# Mutating a nanobody against a Terriglobia F5/8 type C domain

The target is an F5/8 type C domain-containing protein from Terriglobia, possibly just one domain of it.

Target sequence: MAPAFLLPESTAREGGQGPEFRLDAHTRQPLLLTLGINRILEQESLEVSVWGSCDGKEWRPLVAFPPKSYCGKYHLTLDLARHSDVAMLRAQWTMSRWDQDRPQPLFGFYVYAEELQLHVAGAA

Starting nanobody (numbered sequentially, without an antibody scheme): EVQLVESGGGVVQPGGSLRLSCVASRIDYILHQVAWYRQTPGNQRDWLATIFLSGTTYYADSVKGRFTVSRDNAKNTVYLQMNSLRPEDTALYYCRDVVYDYWGQGTLVTVSS

The two are predicted to dock like this:
């Protein structure tokens, strides 16, 4: 697959989900997933996961970033060979609120996906 | 090498309950995100539930309200509580650490009178 955003840069104050992203029919390489968080108000936590489906009707979580409370770029590998039934992906997120009376958090973030190039073939 | 180990399977009557446990084979390995699956003969494994390291849980529609996944991080153990069991829940149940793709060998649950 060509590198793409599963979730373009977005600002959110509550949990939600991104658009469906269809994988090409022959994507077999592991994906490198990048969660970029570039804006935070109210220092709570954001938990981002990437979900998969074969048909867009039944979805399951494939991998999740650990909860984040700081700006930064965070990486995970998703091995699509271990999810051979999956034809499409979707980012999904939740926010922890320790006290319902405090202002809602705000996170500015994106989720980017690209094929992980095996270091052995290209490292030299 | 890390393997997961399921336990708690057995024979139970319809309407009964069982609690499955999932641990790592090595004491120094911390479970990350764990998913439960089940498999009947001639079929692919069906996803049932996932619990993240944070404790956040998700369920397949077929088991919502009857099954509960939980974790005890002090014991490095993940549980699947299965209530209101039916004969169609008879299957081999697996846990999987999805981040590193470690599986267990499965524990058999039989629901029959």
């Amino acid at each position: 697959m060509a590198p793409a955003f599963l979730l373009p840069e977005s600002t959110a104050r509550e949990g939600g989900q991104g658009p469906e992203f269809r994988l090409d029919a022959h994507t077999r390489q592991p994906l490198l997933l990048t969660l970029g968080i570039n804006r935070i108000l109210e220092q709570e936590s954001l938990e981002v996961s990437v979900w998969g489906s074969c048909d867009g009707k039944e979805w399951r979580p494939l991998v999740a970033f650990p909860p984040k409370s700081y700006c930064g770029k965070y990486h995970l590998t998703l091995d699509l060979a271990r999810h051979s039934d999956v034809a499409m992906l979707r980012a999904q997120w939740t926010m922890s609120r320790w006290d319902q009376d405090r202002p809602q958090p705000l996170f500015g973030f994106y989720v980017y996906a690209e094929e992980l190039q095996l270091h052995v073939a290209g490292a030299a | 090498e890390v393997q997961l180990v399921e336990s708690g399977g057995g024979v139970v009557q319809p309407g009964g309950s069982l609690r499955l446990s999932c641990v790592a084979s090595r004491i120094d390995y911390i479970l990350h995100q764990v998913a439960w699956y089940r498999q009947t003969p001639g079929n692919q494994r069906d996803w049932l539930a996932t619990i993240f390291l944070s404790g956040t849980t998700y369920y397949a529609d077929s088991v919502k309200g009857r099954f509960t996944v939980s974790r005890d991080n002090a014991k490095n153990t993940v549980y699947l509580q299965m209530n209101s069991l039916r004969p169609e829940d008879t299957a081999l149940y697996y846990c999987r650490d999805v981040v590193y793709d470690y599986w267990g060998q499965g524990t058999l649950v039989t629901v029959s009178s």

All structures and binding outcomes here are computed predictions, not measurements.

## 1. L53->K

L53->K is likely a setback for binding. The binder's L53, in CDR2, has no stable contact with the target, yet with a charged lysine there the complex cannot be modelled reliably. The contacts do not explain why. The starting nanobody remains the working design.

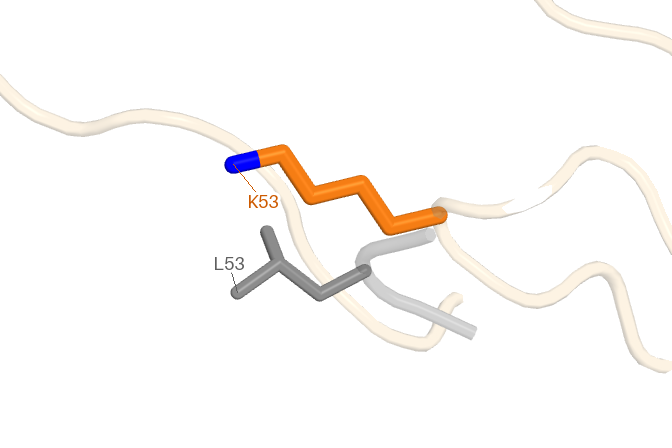
L53->K, with the old side chain gray and the new one orange; target residues, blue in close-ups, are too distant to appear. Here and below, any dashes link polar atoms that lie close in one sampled model; a bond that most other predictions lack is treated as absent in the text.

## 2. F52->V and R96->K

Between the working design and the mutant with F52->V and R96->K, neither is predicted to bind better. The binder's F52, in CDR2, lies across target E47, S49, P61 and A64, while its R96, in CDR3, hydrogen-bonds to the backbone of target R82. In the mutant the binder shifts: V52 meets target T94, and K96 only grazes target L62. New contacts, including binder W47 against target W51, may offset those lost. Neither mutation is kept.

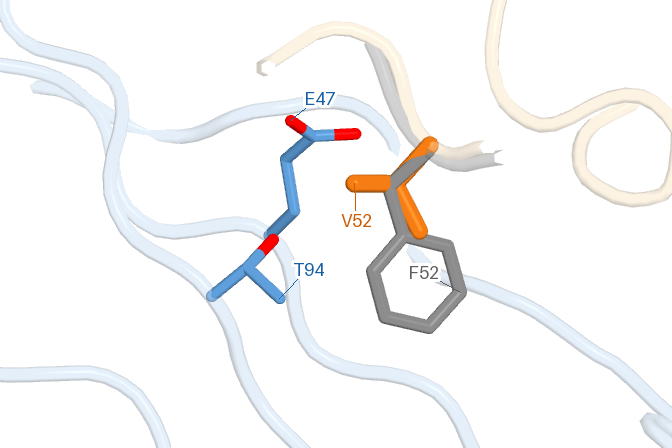
F52->V near target E47 and T94, with the old binder overlaid on the new pose.

## 3. F52->I and T56->I

Compared with the working design, F52->I with T56->I produces looser predicted binding. Both positions are in CDR2. Isoleucine lacks the flat ring of binder F52 and the hydroxyl that lets binder T56 hydrogen-bond to target E47. No dependable pose emerges, and either change could be responsible. Both are dropped.

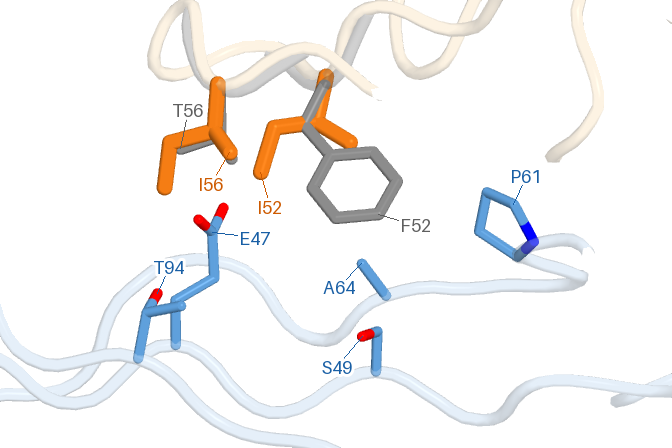
F52->I and T56->I overlaid on the earlier pose, near target E47, S49, P61, A64 and T94.

## 4. Q33->K and Y58->L

Given Q33->K and Y58->L, predicted binding drops. The binder's Q33, in CDR1, rests against target V63 and hydrogen-bonds to the backbone of target A64. Its Y58, in CDR2, contacts target W51 and P61. A charge may be unwelcome beside the nonpolar V63 and A64, but the mutant's placement is uncertain and the two effects cannot be separated. The working design stands.

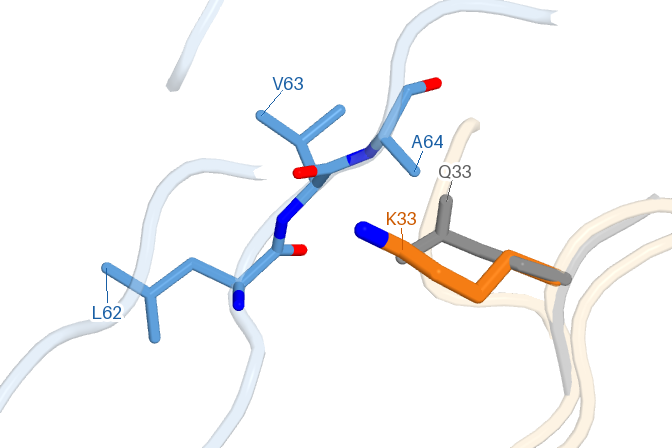
Q33->K overlaid on the earlier pose, beside target L62, V63 and A64.

## 5. Q33->E and R96->K

The predicted outcome for Q33->E with R96->K, relative to the working design, is a loss. No reliable complex is found, so both are discarded. Glutamate is close to glutamine in shape, but it is charged and cannot donate a hydrogen bond. Because R96->K was tolerated in mutant 2, suspicion falls on the binder's E33, though this pairing cannot prove it.

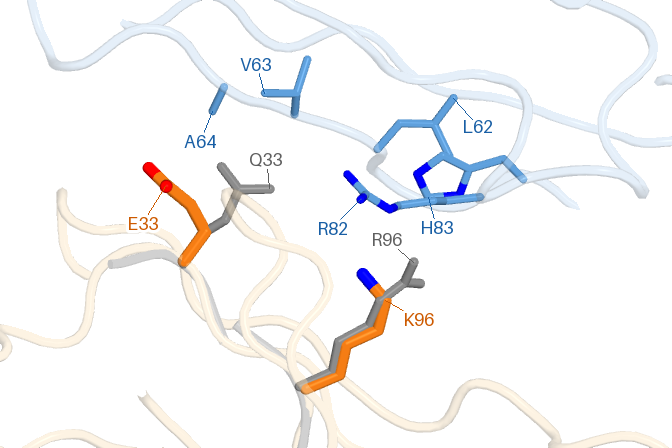
Q33->E and R96->K overlaid on the earlier pose, near target L62, V63, A64, R82 and H83.

## 6. T50->A and D101->T

T50->A with D101->T is likely a setback. The binder's T50, in CDR2, touches target P61, and its D101, in CDR3, forms a salt bridge with R82 in a target helix. The mutations trim one side chain and neutralize the other, leaving no convincing pose. Their separate costs are unknown, and neither is retained.

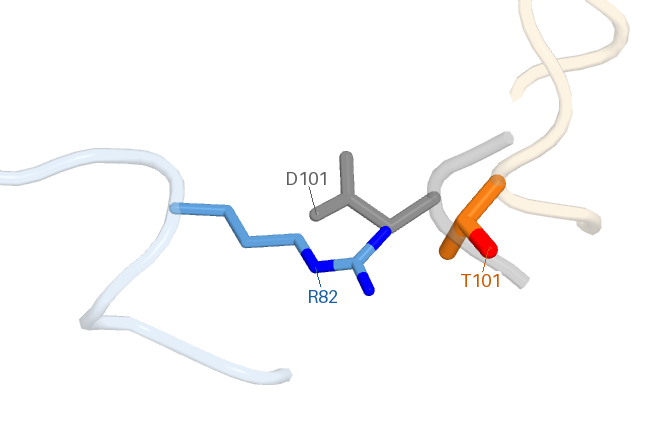
D101->T beside target R82.

## 7. Y58->L and R96->V

Of the working design and the mutant with Y58->L and R96->V, neither is the better predicted binder. The binder's L58 still reaches target W51 but not P61, and V96 has no lasting contact. The pose shifts, releasing binder Q33 from target V63 and A64 and bringing binder W47 against target W51 and W59. This suggests that the tyrosine and arginine are replaceable when other contacts compensate. The working design is unchanged.

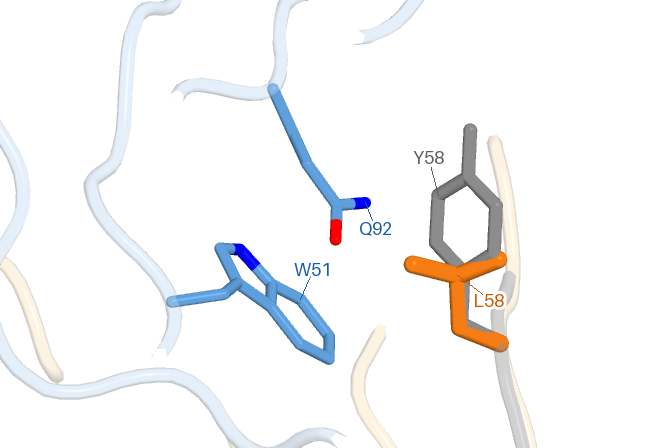
Y58->L near target W51 and Q92, with the old binder overlaid on the new pose.

## 8. Y58->V and R96->S

Y58->V with R96->S, set against the working design, gives looser predicted binding. At binder position 58, valine may be too short to reach target W51 as tyrosine and leucine do. Serine at 96 also lacks arginine's reach toward target R82. With no trustworthy pose, the cause stays open, and both are rejected.

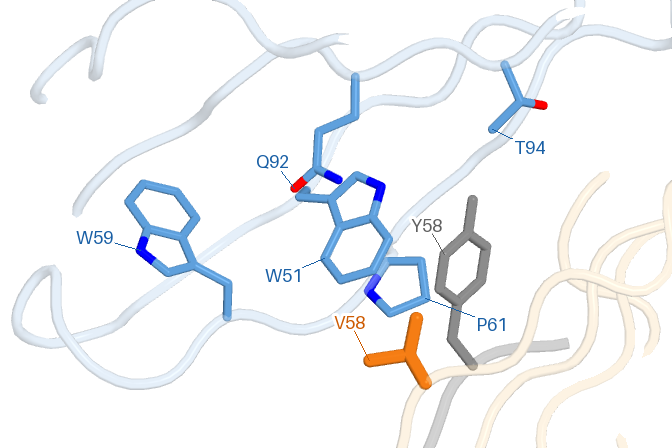
Y58->V near target W51, W59, P61, Q92 and T94.

## 9. Q33->N

With Q33->N, predicted binding falls. Asparagine keeps the amide of the binder's Q33 on a shorter side chain, and the complex can no longer be placed with confidence. The amide may sit among target V63 and A64 without reaching its backbone partner, and a polar group left unpaired at an interface is costly. Glutamine stays.

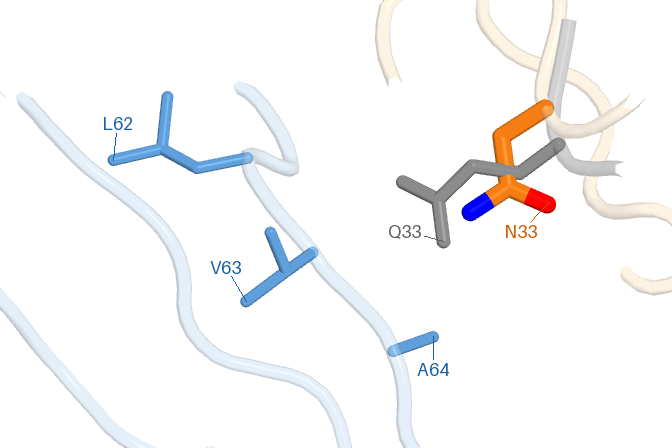
Q33->N beside target L62, V63 and A64.

## 10. T50->R and R96->A

For T50->R with R96->A, the predicted outcome against the working design is a wash. The binder adopts a different pose altogether: its position 50 leaves target P61, and the arginine lies against target W98. Its A96 has no consistent partner. Arginine can stack well on an aromatic ring, but this tie says little about what suits the original site. Neither mutation advances.

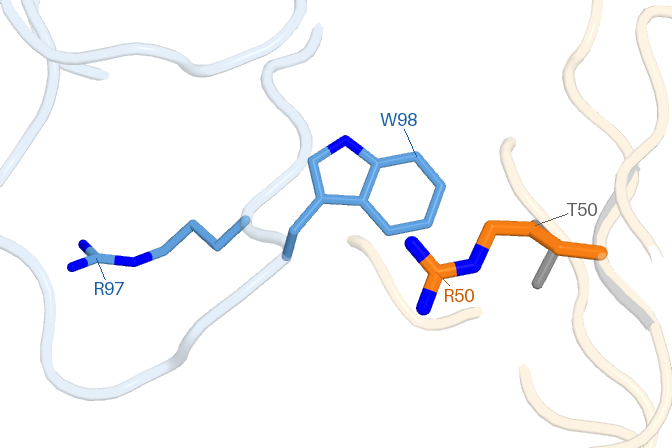
T50->R near target R97 and W98, with the old binder overlaid on the new pose.

## 11. F52->L

F52->L is likely a step backward. Leucine is hydrophobic but probably cannot cover target E47, S49, P61 and A64 as the binder's phenylalanine does, and no firm pose results. The ring appears useful, although mutant 2 holds level without it in a shifted pose. Phenylalanine is retained.

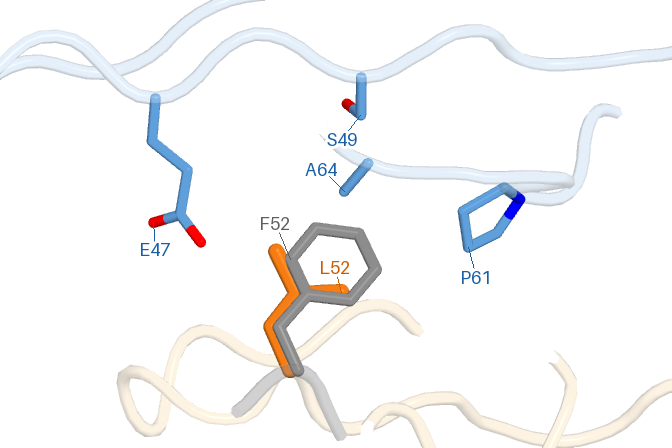
F52->L near target E47, S49, P61 and A64.

## 12. S54->T

Of the working design and the S54->T mutant, the better predicted binder is the working design, which stays. The binder's S54, in CDR2, hydrogen-bonds to target E47 and touches target P67. Threonine keeps the hydroxyl, yet its complex is uncertain. Its extra methyl group may crowd the site or turn the hydroxyl away.

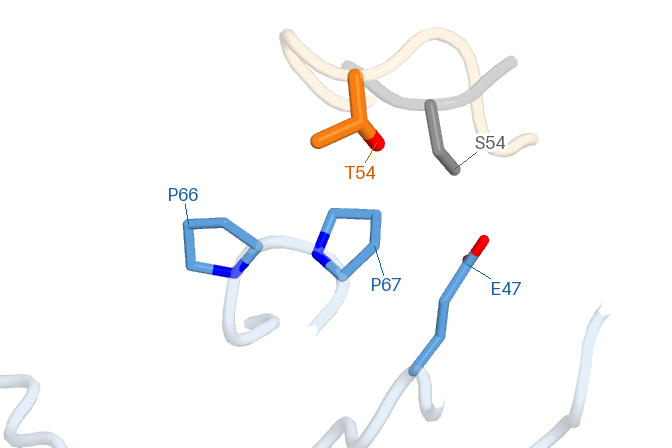
S54->T near target E47, P66 and P67.

## 13. Q33->E and R96->E

Q33->E with R96->E produces weaker predicted binding than the working design. A glutamate at binder position 96 might seem a natural partner for target R82, but no credible pose appears. As in mutant 5, binder E33 may bring an unpaired charge to a nonpolar patch, although its effect is not isolated. Both are set aside.

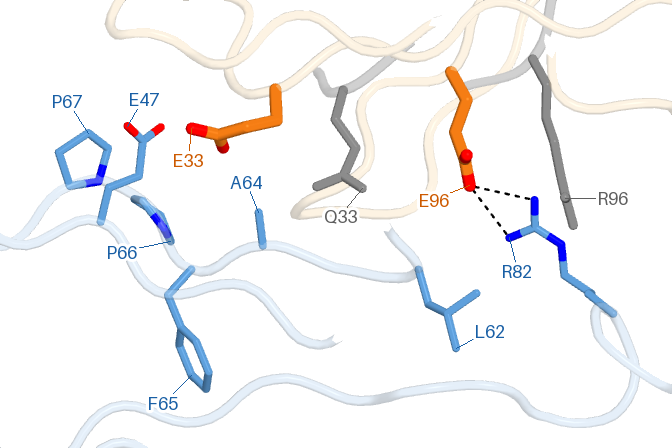
Q33->E and R96->E near target E47, L62, A64, F65, P66, P67 and R82.

## 14. Q33->L and V34->I

Given Q33->L and V34->I, predicted binding rises sharply, and this mutant becomes the working design. The CDR1 residues themselves touch little: L33 only brushes target S49 and A64, and position 34 has no persistent contact before or after.

Instead, the pose shifts. Binder H32 gains target P67, and binder W47 and T50 gain target W51. Meanwhile, binder T50 and F52 leave target P61, and F52 also leaves S49. Removing a polar side chain at 33 may let the binder settle more favorably, but I34 could also contribute by adjusting the loop.

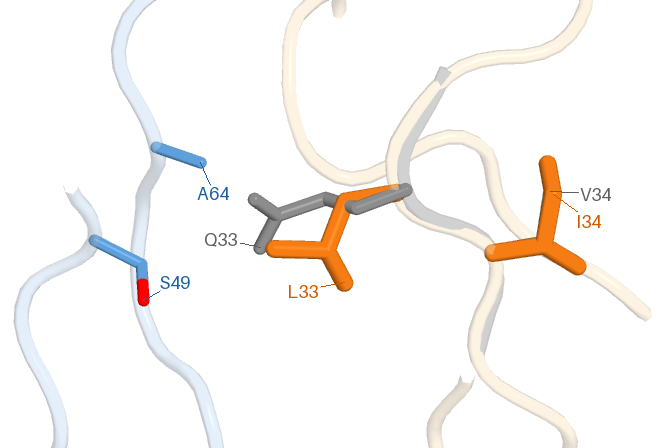
Q33->L and V34->I near target S49 and A64, with the old binder overlaid on the new pose.

## 15. H32->L

The predicted outcome for H32->L, measured against the working design, is a gain. Both side chains at this CDR1 position rest on P67 in a target loop, and nonpolar leucine plausibly suits the proline ring better than histidine does. Near target R82, binder R96 loses a like-charge encounter and binder D101 loses its salt bridge, so that bridge appears dispensable here. L32 joins the working design.

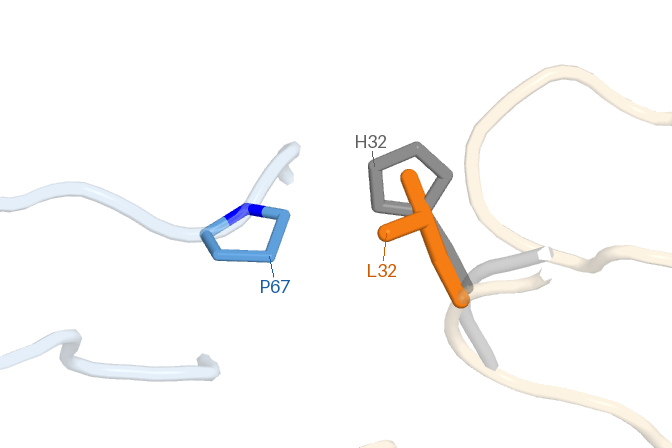
H32->L beside target P67.

## 16. T50->L

T50->L is likely a setback. The binder's T50 contacts target W51, and leucine reaches both W51 and P61. However, binder F52 trades target W51 for S49, and binder V98 loses target P61. The larger side chain may displace its neighbors, so more contact at one position need not help the whole. Threonine is kept.

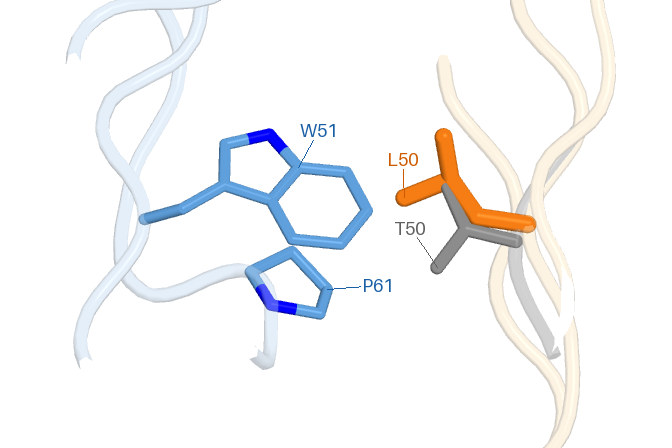
T50->L beside target W51 and P61.

## 17. L33->A and L53->V

Between the working design and the mutant with L33->A and L53->V, the better predicted binder is the mutant, which takes its place. The binder's A33 gives up leucine's faint contacts with target S49 and A64. Its V53 keeps the backbone hydrogen bond that L53 now makes to target E47, and also nestles against that residue.

Elsewhere, binder F52 regains target S49, binder V99 meets target A64, and the salt bridge from binder D101 to target R82 returns. Binder T50 and V98 lose target W51 and P61, respectively. Smaller side chains may allow a closer fit, but neither mutation can be credited alone.

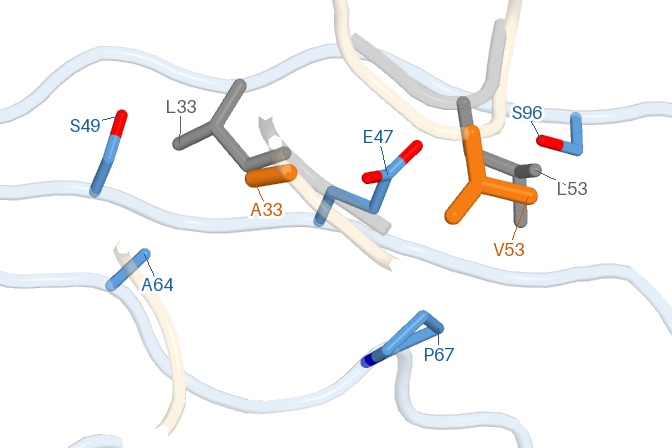
L33->A and L53->V near target E47, S49, A64, P67 and S96.

## 18. L32->N and V98->F

L32->N with V98->F gives looser predicted binding than the working design. The binder's N32 only skims target P67, where leucine sits firmly. In CDR3, F98 keeps valine's contacts with target V63 and A64 and adds P61. The weakened proline contact could explain the result, as could the ring's bulk. Neither is carried forward.

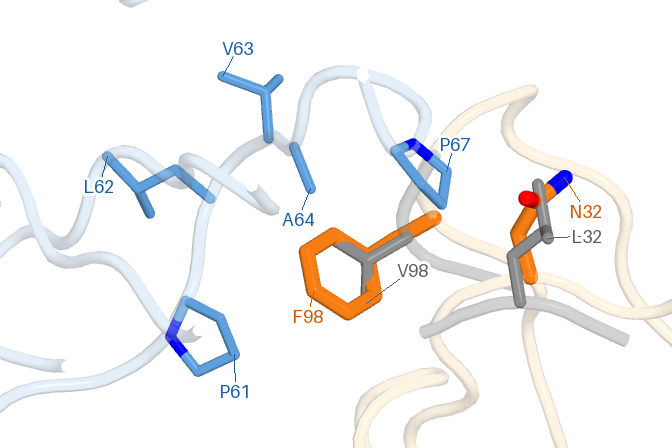
L32->N and V98->F near target P61, L62, V63, A64 and P67.

## 19. V53->N and V98->S

With V53->N and V98->S, predicted binding drops. The binder's N53 retains the backbone hydrogen bond to target E47 but leans against target P67 instead. Its S98 exchanges valine's nonpolar contacts with target V63 and A64 for a backbone-to-backbone hydrogen bond with A64. Binder W47 loses target W51, and binder F52 and S54 lose contacts with target T94. Gains such as a hydrogen bond from binder Q44 to target S84 apparently do not compensate, and both mutations are dropped.

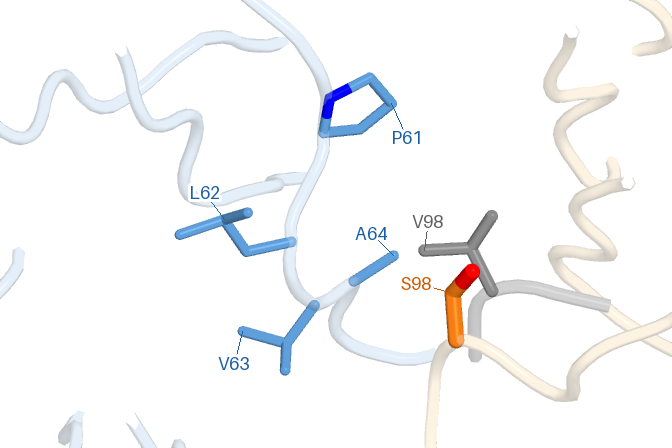
V98->S near target P61, L62, V63 and A64.

## The best design

Mutant 17 is the best overall, carrying H32->L, Q33->A, V34->I and L53->V. It is predicted to bind far better than the starting nanobody, and its interface is modelled with confidence.

Final sequence: EVQLVESGGGVVQPGGSLRLSCVASRIDYILLAIAWYRQTPGNQRDWLATIFVSGTTYYADSVKGRFTVSRDNAKNTVYLQMNSLRPEDTALYYCRDVVYDYWGQGTLVTVSS

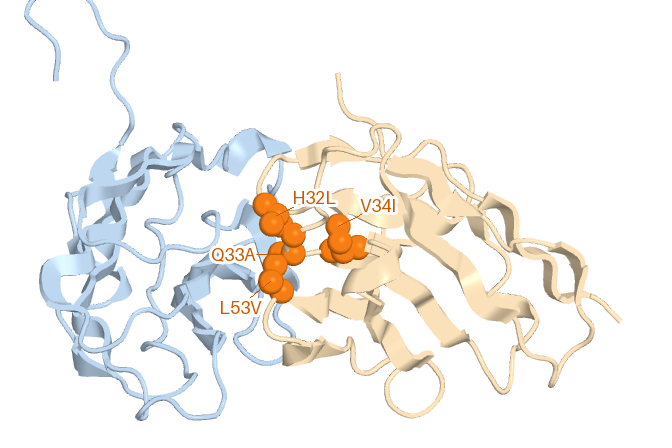
The final complex, with the target pale blue, the binder pale orange and the side chains that differ from the start as orange spheres.

## What this target wants from a binder

The predictions favor nonpolar cover for the target's stretch from V63 to P67. Binder L32 sits on P67, V98 on V63 and A64, and V99 on A64, F65 and P66. Behind them, alanine or leucine at binder position 33, alongside I34, accompanies the gains.

Aromatic side chains carry much of the rest. The binder's framework W47 spans target W51 and W59 through P61, its Y58 meets W51, and its F52 covers E47, S49, W51 and T94. Compact residues complete CDR2: V53 and S54 hydrogen-bond through their backbones to target E47, and S54 and T56 hydrogen-bond to target T94. Binder R96 and the D101 salt bridge appear less essential.

The predictions disfavor lysine at binder position 53, leucine at 50 or 52, threonine at 54 and asparagine at 33. Charges at 33 and polar replacements at 32, 53 or 98 also fare poorly, though that evidence comes from paired mutations.